# An antibody Fv against a helix-turn-helix regulator

Our target was a helix-turn-helix transcriptional regulator from Actinomycetota.

Target sequence: MSTAEPITCCAPLDQPVLSAEEAVATAELFKALGDPARVRIVNRLATAGAPVCICDLNGPLGLAQPTVSHHMKKLVDAGLVEREQRGKWAFFSLKRDAVETLAVVADLKGACC

Starting Fv, numbered sequentially along each chain: VH: QVQLQESGPGLVKPSETLSLTCTVSGFSVNVNDVHWVRQAPGKGLEWLGVIYQGGDADYNTPFTSRLTISVDTSKNQFSLKLSSVTAADTAVYYCARLVNSYGAHWGQGTLVTVSS VL: EIVLTQSPDFQSVTPKEKVTITCRASQSVSNDLHWYQQKPDQSPKLLIKHASTLESGIPSRFSGSGSGTDFTLTINSLEAEDAATYYCQQDRNLPYTFGQGTKLEIK

Folding the sequences together gives this model.
């Protein structure tokens, strides 16, 4: 926001806040978080400060590597996590735009009106 | 305090479907996979597949066409169905929570005999 | 598929002797290798997890070592109750696989 104007609360109900397409995409992000293992993975990725290899997650999560890989694939397919190949190792991080999308919808603490 | 218990018919006719249930308790605290493993009499252990909490499953390659593993979360029950059985499918069948941060927990096993 | 090969298949052992069982993986499993004991008509019982971590409640005479492809289970002073079949198992990659087993008997 390049101009420091007050945010107007209570948008008219006939004014769309999310498009139908945006709502579908956002729903897929929330569905991906509908599993305790995936919530724990996302929490670790959010707090890691750098991309993470699956080999560093299975110990802290108490899960075998194939189980972590299964959940990671679900997160990547939903568009919440980005996979980056670095030589023979794959690294994973949260996608910034997906995180921002979730934050916009989930920011109930600052909800207008 | 995790407990797993297999149940089902001990005798199945060739070409029919073997159907087993695994009832689990003490399991709700963590993200948990349930595995099925079998052991033919006098033989070693054979991993059949895994079901993840969300209901997706992975199967050992020889079983992909015959094996279905499913979950009923309302009853904390997991099911195994193996179709088109032969005498080679005679085994003790285990459900198990394999190695994780809480150790490993196996059911007692149930013998299923495939015989005419 | 990762093949686990145990050696020996069978061993007859005098009480109080040291027993060594090996497990060789066809490709690296890092430390994702576990050891089980199985007595007749019982389910497998976890002894060692992640190559070398002794499971709670397992006697200290059991130990494990190795990483990558070569692993060893050691029983430092065999007791009569240790007569059983021992299996290694990997959970590095699907499908999970077990070794063919090593049967220990008491002389």
């Amino acid at each position: 926001m390049s101009t420091a104007e007050p945010i107007t609360c209570c948008a008219p109900l006939d004014q769309p806040v999310l498009s139908a397409e945006e709502a579908v995409a956002t729903a897929e992000l929330f569905k991906a978080l509908g599993d305790p293992a995936r919530v724990r993975i996302v929490n670790r990725l959010a707090t890691a400060g750098a991309p993470v290899c699956i080999c560093d997650l299975n110990g802290p999560l108490g899960l075998a590597q194939p189980t972590v890989s299964h959940h990671m694939k679900k997160l990547v397919d939903a568009g919440l996590v980005e996979r980056e190949q670095r030589g023979k190792w794959a690294f994973f991080s949260l996608k910034r735009d997906a995180v921002e999308t979730l934050a916009v919808v989930a920011d109930l603490k600052g909800a207008c009106c | 305090q995790v407990q797993l218990q297999e149940s089902g018919p001990g005798l199945v006719k060739p070409s029919e479907t073997l159907s087993l249930t695994c009832t689990v308790s003490g399991f709700s605290v963590n993200v948990n996979d349930v595995h099925w493993v079998r052991q033919a009499p006098g033989k070693g252990l054979e991993w059949l597949g895994v079901i993840y909490q969300g209901g997706d499953a992975d199967y050992n390659t020889p079983f992909t066409s015959r094996l279905t593993i499913s979950v009923d979360t309302s009853k904390n029950q997991f099911s195994l169905k193996l179709s088109s059985v032969t005498a080679a499918d005679t085994a003790v069948y285990y459900c198990a929570r394999l190695v994780n941060s809480y150790g490993a927990h196996w059911g007692q096993g149930t013998l299923v005999t495939v015989s005419s | 598929e990762i093949v686990l090969t145990q050696s020996p298949d069978f061993q007859s052992v005098t009480p109080k002797e040291k027993v060594t069982i090996t497990c060789r993986a066809s490709q690296s499993v890092s430390n994702d290798l576990h050891w089980y004991q199985q007595k007749p008509d019982q389910s497998p019982k976890l002894l060692i997890k992640h190559a070398s971590t002794l499971e709670s409640g397992i006697p200290s005479r059991f130990s494990g070592s190795g990483s990558g492809t070569d692993f060893t289970l050691t029983i430092n002073s065999l007791e009569a109750e240790d007569a059983a079949t021992y299996y290694c198992q990997q959970d590095r990659n699907l499908p999970y696989t077990f070794g063919q087993g090593t049967k220990l008997e008491i002389k």

Nothing here rests on a binding measurement; every structure and every outcome was predicted.

## The contacts around target Q65 to K74

Let's begin with heavy-chain Y52L, in CDR-H2, where the tyrosine lay against target T67 and H70. This substitution left the Fv a far weaker binder in the prediction, so the starting design remained the parent, meaning the best design so far. The mutant could not be placed reliably on the target. Presumably leucine could not reproduce the broad, flat surface that the ring offered those residues.

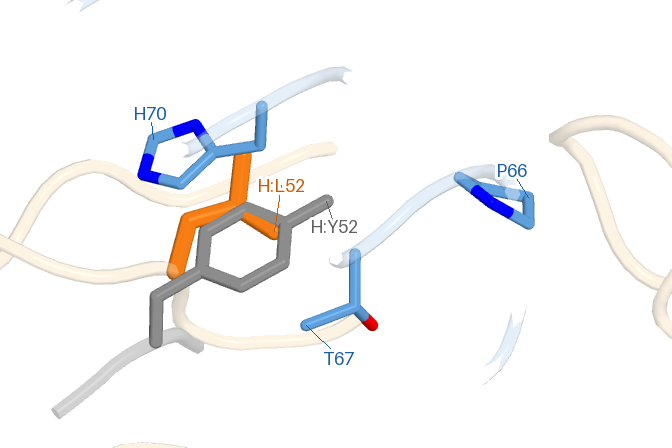
Heavy-chain Y52L laid onto the parent's pose, with the old side chain gray, the new one orange, and target P66, T67 and H70 blue. Here and below, any dashes link polar atoms that lie close in one sampled model; the text counts only contacts that most of the models share.

Over in CDR-L3, light-chain Y96M replaced a tyrosine that rested on target P66. Predicted binding moved downward, and we kept the parent. The model settled on no dependable arrangement for this complex. Perhaps a flexible methionine made a poor partner for the rigid proline ring.

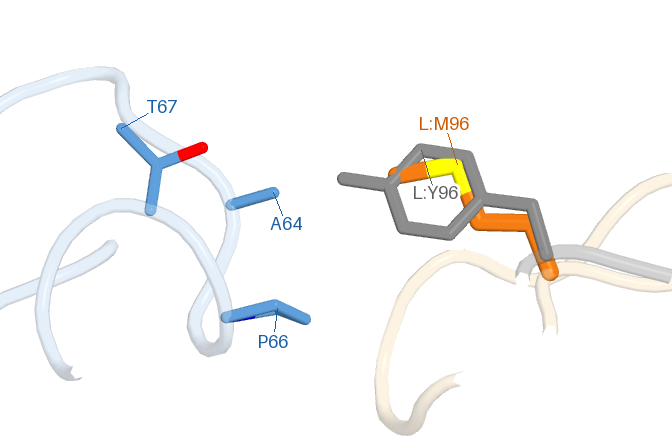
Light-chain Y96M beside target A64, P66 and T67.

Now take heavy-chain D33L, in CDR-H1. The aspartate touched target T67 and formed a hydrogen bond with it. Versus the parent, this mutant was predicted to be much the weaker binder, and it was set aside. Its position on the target was uncertain. A leucine side chain cannot form hydrogen bonds, so the likely cost was leaving the threonine without its polar partner.

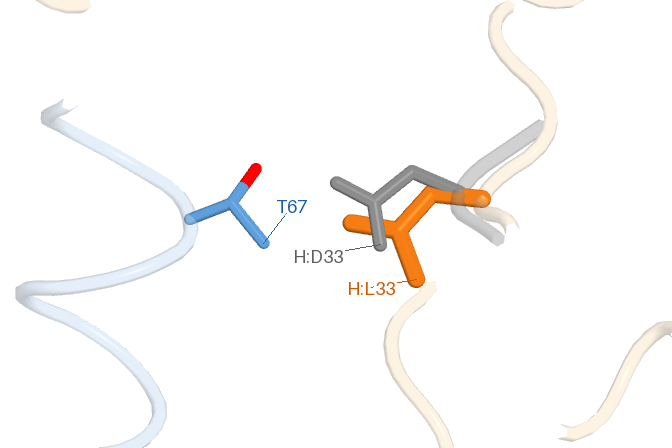
Heavy-chain D33L laid onto the parent's pose, with target T67.

Heavy-chain D56G removed a CDR-H2 side chain that leaned on target H70 and made a salt bridge with target K74. When introduced into the parent, it severely impaired modelled binding, so the aspartate stayed. No trustworthy pose emerged. Glycine gives up both charge and packing while loosening the backbone, and any of these could have contributed.

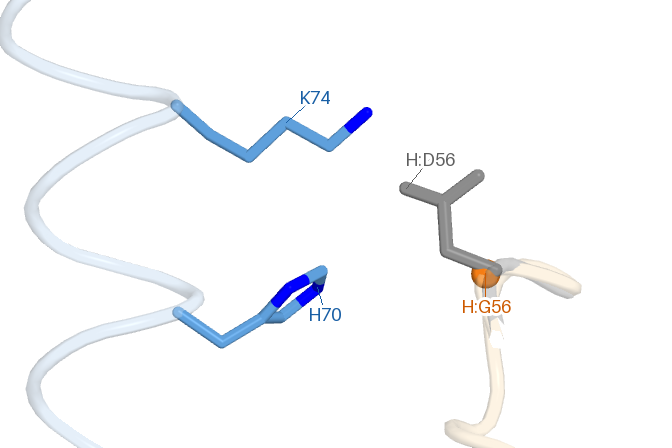
Heavy-chain D56G overlaid on the parent's pose, with target H70 and K74.

What about light-chain R92L? This CDR-L3 arginine lay along target Q65 and hydrogen-bonded to it. The substitution left us with a far weaker predicted binder, and the parent stood. With no reliable complex to inspect, we could only infer that the target glutamine was better served by a long, polar neighbour than by a shorter, greasy one.

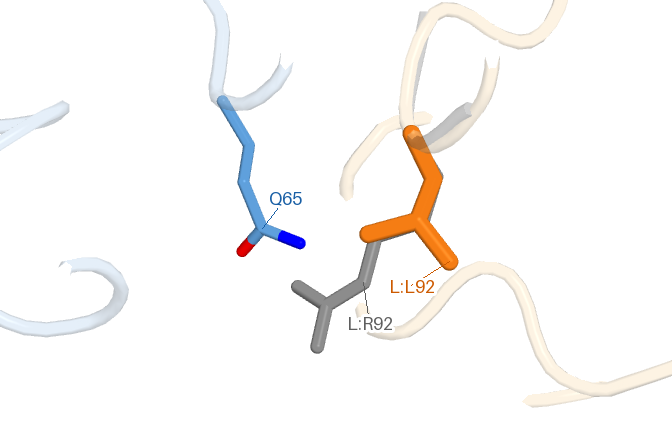
Light-chain R92L laid onto the parent's pose, with target Q65.

## CDR-H2 and the target's charged residues

Heavy-chain G54D put a side chain where the glycine had only grazed target D35. The direction of computed binding was upward, and this mutant became the parent. The new aspartate formed a salt bridge with target R38, and it both touched and hydrogen-bonded to target H70. Notice that it also sat near the like charge of target D35. Apparently the new partnerships outweighed that repulsion.

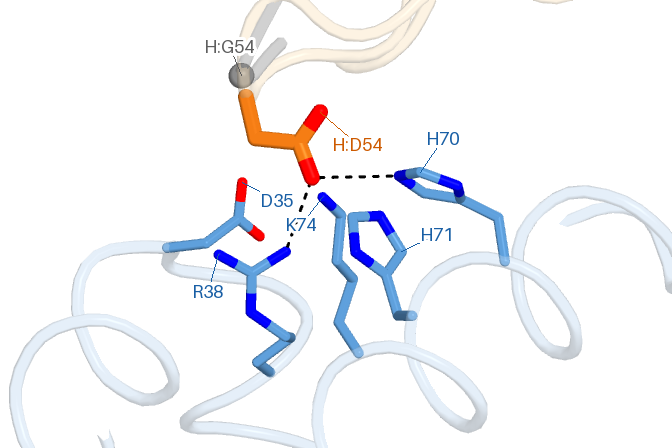
Heavy-chain G54D among target D35, R38, H70, H71 and K74.

On that background came heavy-chain D56F, exchanging the aspartate that met target H70 and K74 for an aromatic ring. Against the new parent, the mutant was expected to be by far the weaker binder, and it was dropped. It found no convincing placement. Since both glycine and a bulky ring had fared badly here, the missing ingredient was probably the negative charge facing the lysine.

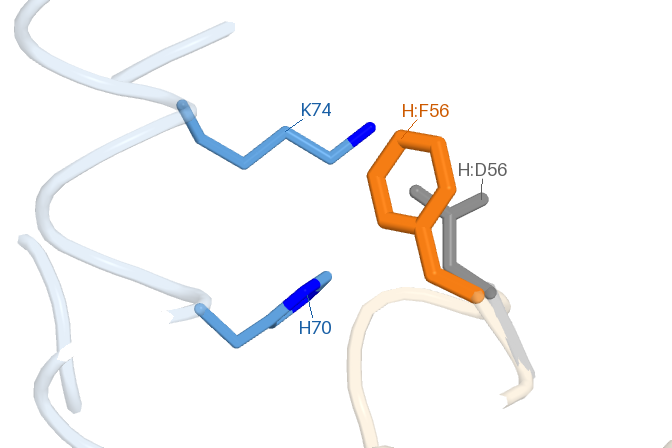
Heavy-chain D56F overlaid on the parent's pose, with target H70 and K74.

Heavy-chain D54Q changed the recently added aspartate, which engaged target R38 and H70 while lying close to target D35. In this parent, it sharply impaired predicted binding, so we held on to the aspartate. The bound geometry became unclear. A neutral glutamine should ease the repulsion, but it also forfeits the salt bridge and is one carbon longer, which suggested that charge, short reach or both mattered.

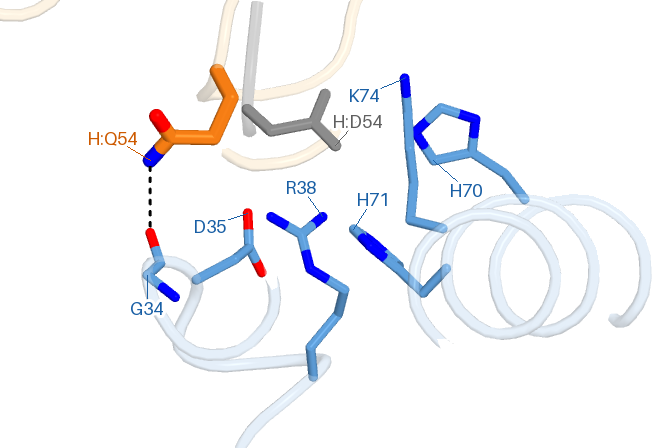
Heavy-chain D54Q with target G34, D35, R38, H70, H71 and K74.

## CDR-L3 at target P66

Let's return to the tyrosine resting on target P66, this time with light-chain Y96L. The substitution left the Fv about an equally good binder by prediction, and it was not carried forward. The leucine made no persistent contact with the target. That suggested the ring's contact with the proline was dispensable in this parent, although the contacts did not explain why methionine had been costly in the earlier one.

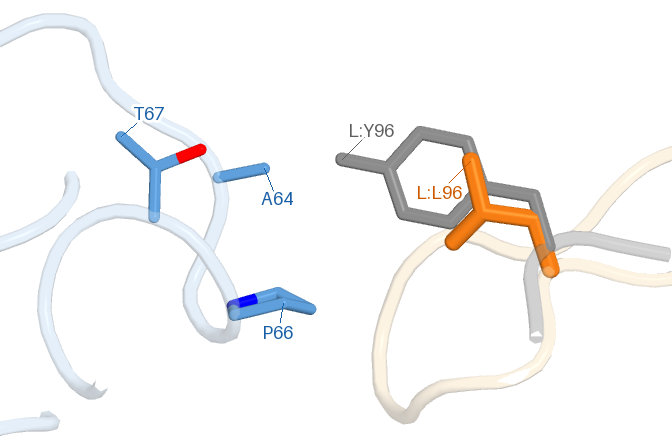
Light-chain Y96L beside target A64, P66 and T67.

## The heavy-chain loops near target G62 and L63

In CDR-H3, heavy-chain S101G trimmed away a serine side chain at a position that just brushed target G62. Modelled binding went down, and the serine was retained. Yet the glycine made a hydrogen bond from its own backbone to that of target G62. Extra loop flexibility may have cost more than the bond returned, so we should be wary of judging a substitution by one added contact.

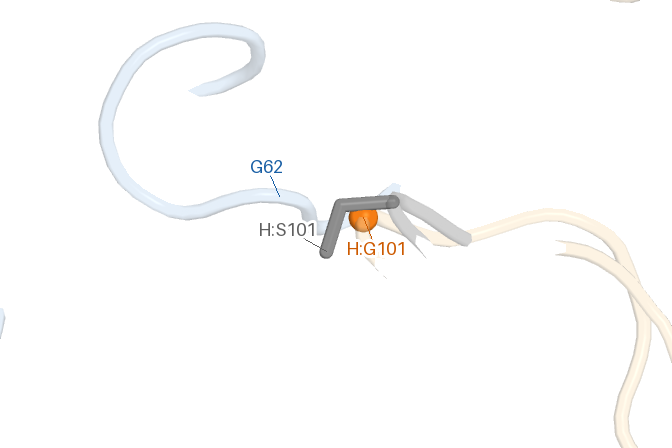
Heavy-chain S101G with target G62.

Next door, heavy-chain N100L replaced an asparagine that also had only a glancing contact with target G62. Compared with the parent, this mutant was predicted to be the weaker binder, and it went no further. The leucine found no lasting partner on the target. One plausible reading was that it added hydrophobic surface where nothing was available to bury it.

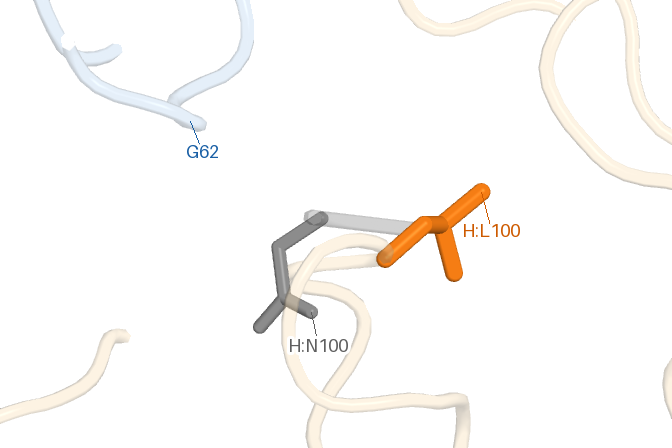
Heavy-chain N100L with target G62.

Heavy-chain N32I altered a CDR-H1 asparagine at the very edge of contact with target L63. Introduced into the parent, it impaired computed binding and was not kept. The isoleucine did not engage the target consistently, despite the nearby leucine. The contacts offered little explanation; possibly the asparagine helped to shape its own loop.

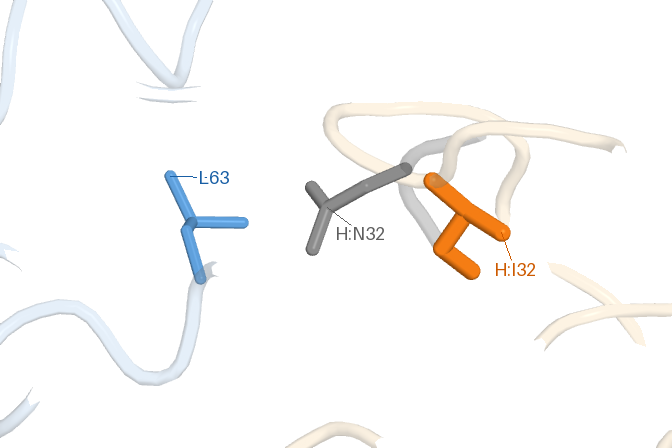
Heavy-chain N32I with target L63.

## CDR-H2 at target T67 and H70, and CDR-H3 at target G62

Heavy-chain Y52L then came up again, now in the parent carrying heavy-chain G54D. The tyrosine still lay against target T67 and H70. The substitution left a far weaker binder in the model, and the tyrosine stayed. Once more there was no credible pose. It seemed that the added salt bridge nearby could not make up for losing the ring.

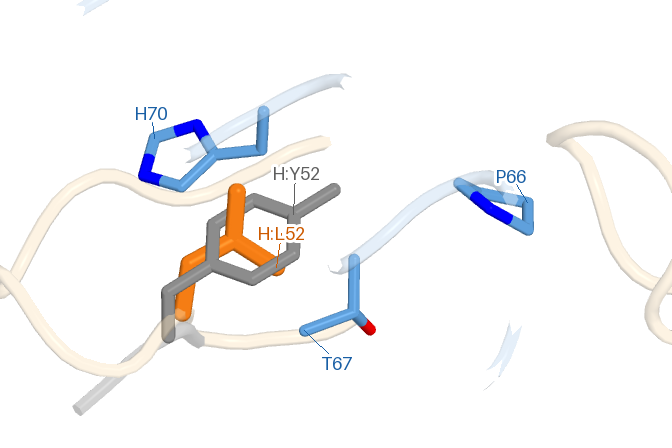
Heavy-chain Y52L laid onto the parent's pose, with target P66, T67 and H70.

Heavy-chain N100T put threonine in place of the asparagine that skimmed target G62. Predicted binding showed essentially no movement either way, and the parent was unchanged. The threonine skimmed that glycine just as lightly. Taken with the leucine mutant, this suggested that a small polar residue suited the position, without any particular need for the amide.

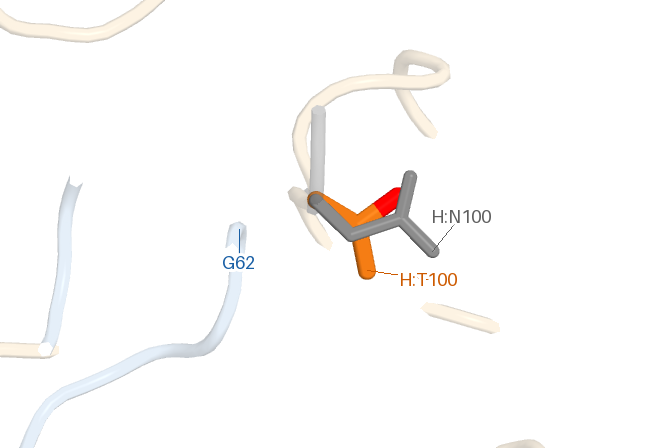
Heavy-chain N100T with target G62.

## Around target D35, P36 and P66

Consider heavy-chain N30R, in CDR-H1, where the asparagine had no regular contact with the target. Versus the parent, this mutant was predicted to be the stronger binder, so heavy-chain N30R/G54D became our parent. The arginine reached just far enough to graze target P36. So faint a contact hardly explained the gain. Longer-range attraction to target D35 was conceivable, but no salt bridge appeared.

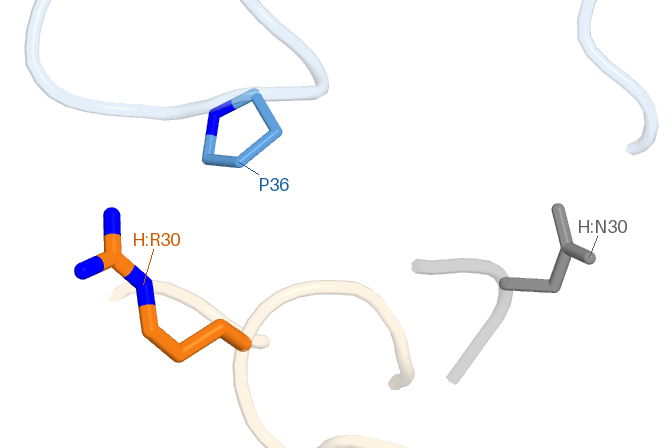
Heavy-chain N30R near target P36, with the previous parent laid onto the new pose.

Light-chain Y96F took just the hydroxyl off the tyrosine lying on target P66. When introduced into this parent, it impaired predicted binding, and we kept the tyrosine. The phenylalanine still rested on the proline, so the contacts did not account for the loss. Nor could we call the hydroxyl essential, because leucine had been tolerated in an earlier parent.

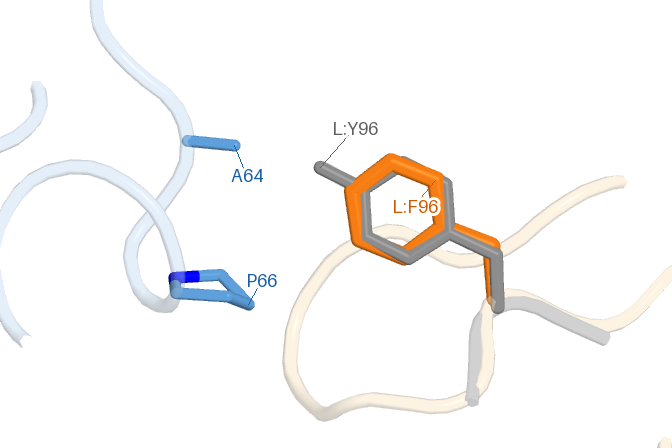
Light-chain Y96F beside target A64 and P66.

Heavy-chain Q53T shortened a CDR-H2 glutamine that had touched target P36 in the starting design, but in this parent pressed against target D35 and hydrogen-bonded to it. The substitution left the Fv a stronger predicted binder, and it was carried forward. Threonine preserved the hydrogen bond without the packing. A shorter, less flexible side chain may have made that bond while giving up less freedom of movement.

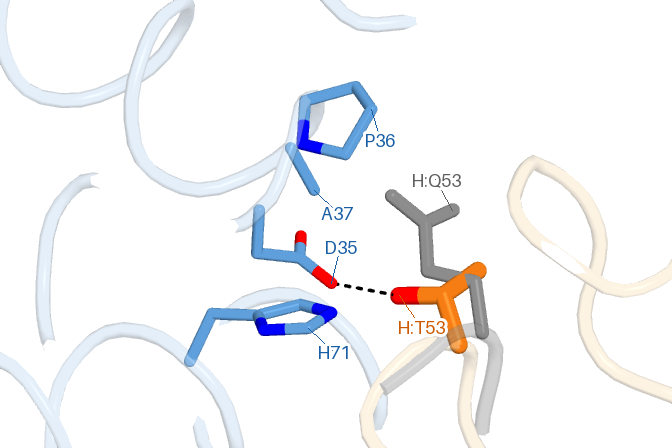
Heavy-chain Q53T with target D35, P36, A37 and H71.

## The whole interface

The best design of the series carried heavy-chain N30R/Q53T/G54D. It was predicted to bind far better than the starting Fv, and its interface was modelled with confidence.

Its sequence: VH: QVQLQESGPGLVKPSETLSLTCTVSGFSVRVNDVHWVRQAPGKGLEWLGVIYTDGDADYNTPFTSRLTISVDTSKNQFSLKLSSVTAADTAVYYCARLVNSYGAHWGQGTLVTVSS VL: EIVLTQSPDFQSVTPKEKVTITCRASQSVSNDLHWYQQKPDQSPKLLIKHASTLESGIPSRFSGSGSGTDFTLTINSLEAEDAATYYCQQDRNLPYTFGQGTKLEIK

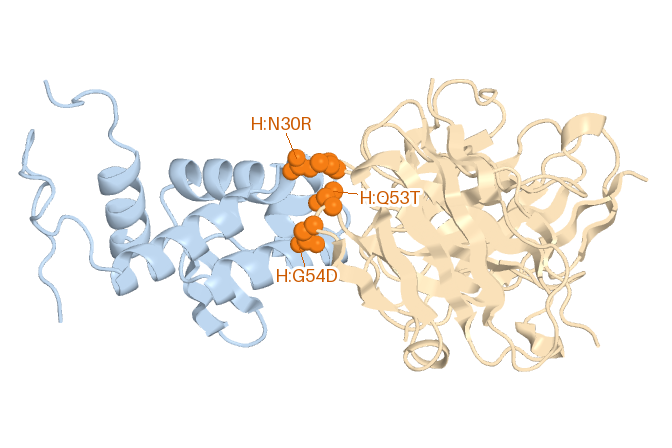
The whole final complex, with the target pale blue, the binder pale orange and the side chains of heavy-chain N30R/Q53T/G54D as orange spheres.

So what did this target want from a binder? The predictions favored short acidic side chains in CDR-H2, with heavy-chain D54 facing target R38, heavy-chain D56 facing target K74, and both touching target H70. Beside them, they favored the aromatic ring of heavy-chain Y52 against target T67 and H70, along with compact hydrogen-bonding partners: heavy-chain D33 for target T67 and heavy-chain T53 for target D35. At the rim, heavy-chain R30 was preferred to asparagine, for reasons that stayed unclear.

Across the interface, they favored the long, polar light-chain R92 against target Q65, although only its packing persisted in the final model. Light-chain Y96 rested on target P66, and leucine was the only replacement tried that matched it. Light-chain D91 and L94 touched target A64 and P66, respectively, but were never varied.

As for what to avoid, the predictions argued most strongly against removing the acids at heavy-chain positions 33, 54 and 56, or putting leucine in place of heavy-chain Y52 or light-chain R92. They also disfavored the hydrophobic residues tried at heavy-chain positions 32 and 100, and glycine at heavy-chain position 101. Along that lightly touching edge, they favored keeping side chains small and polar.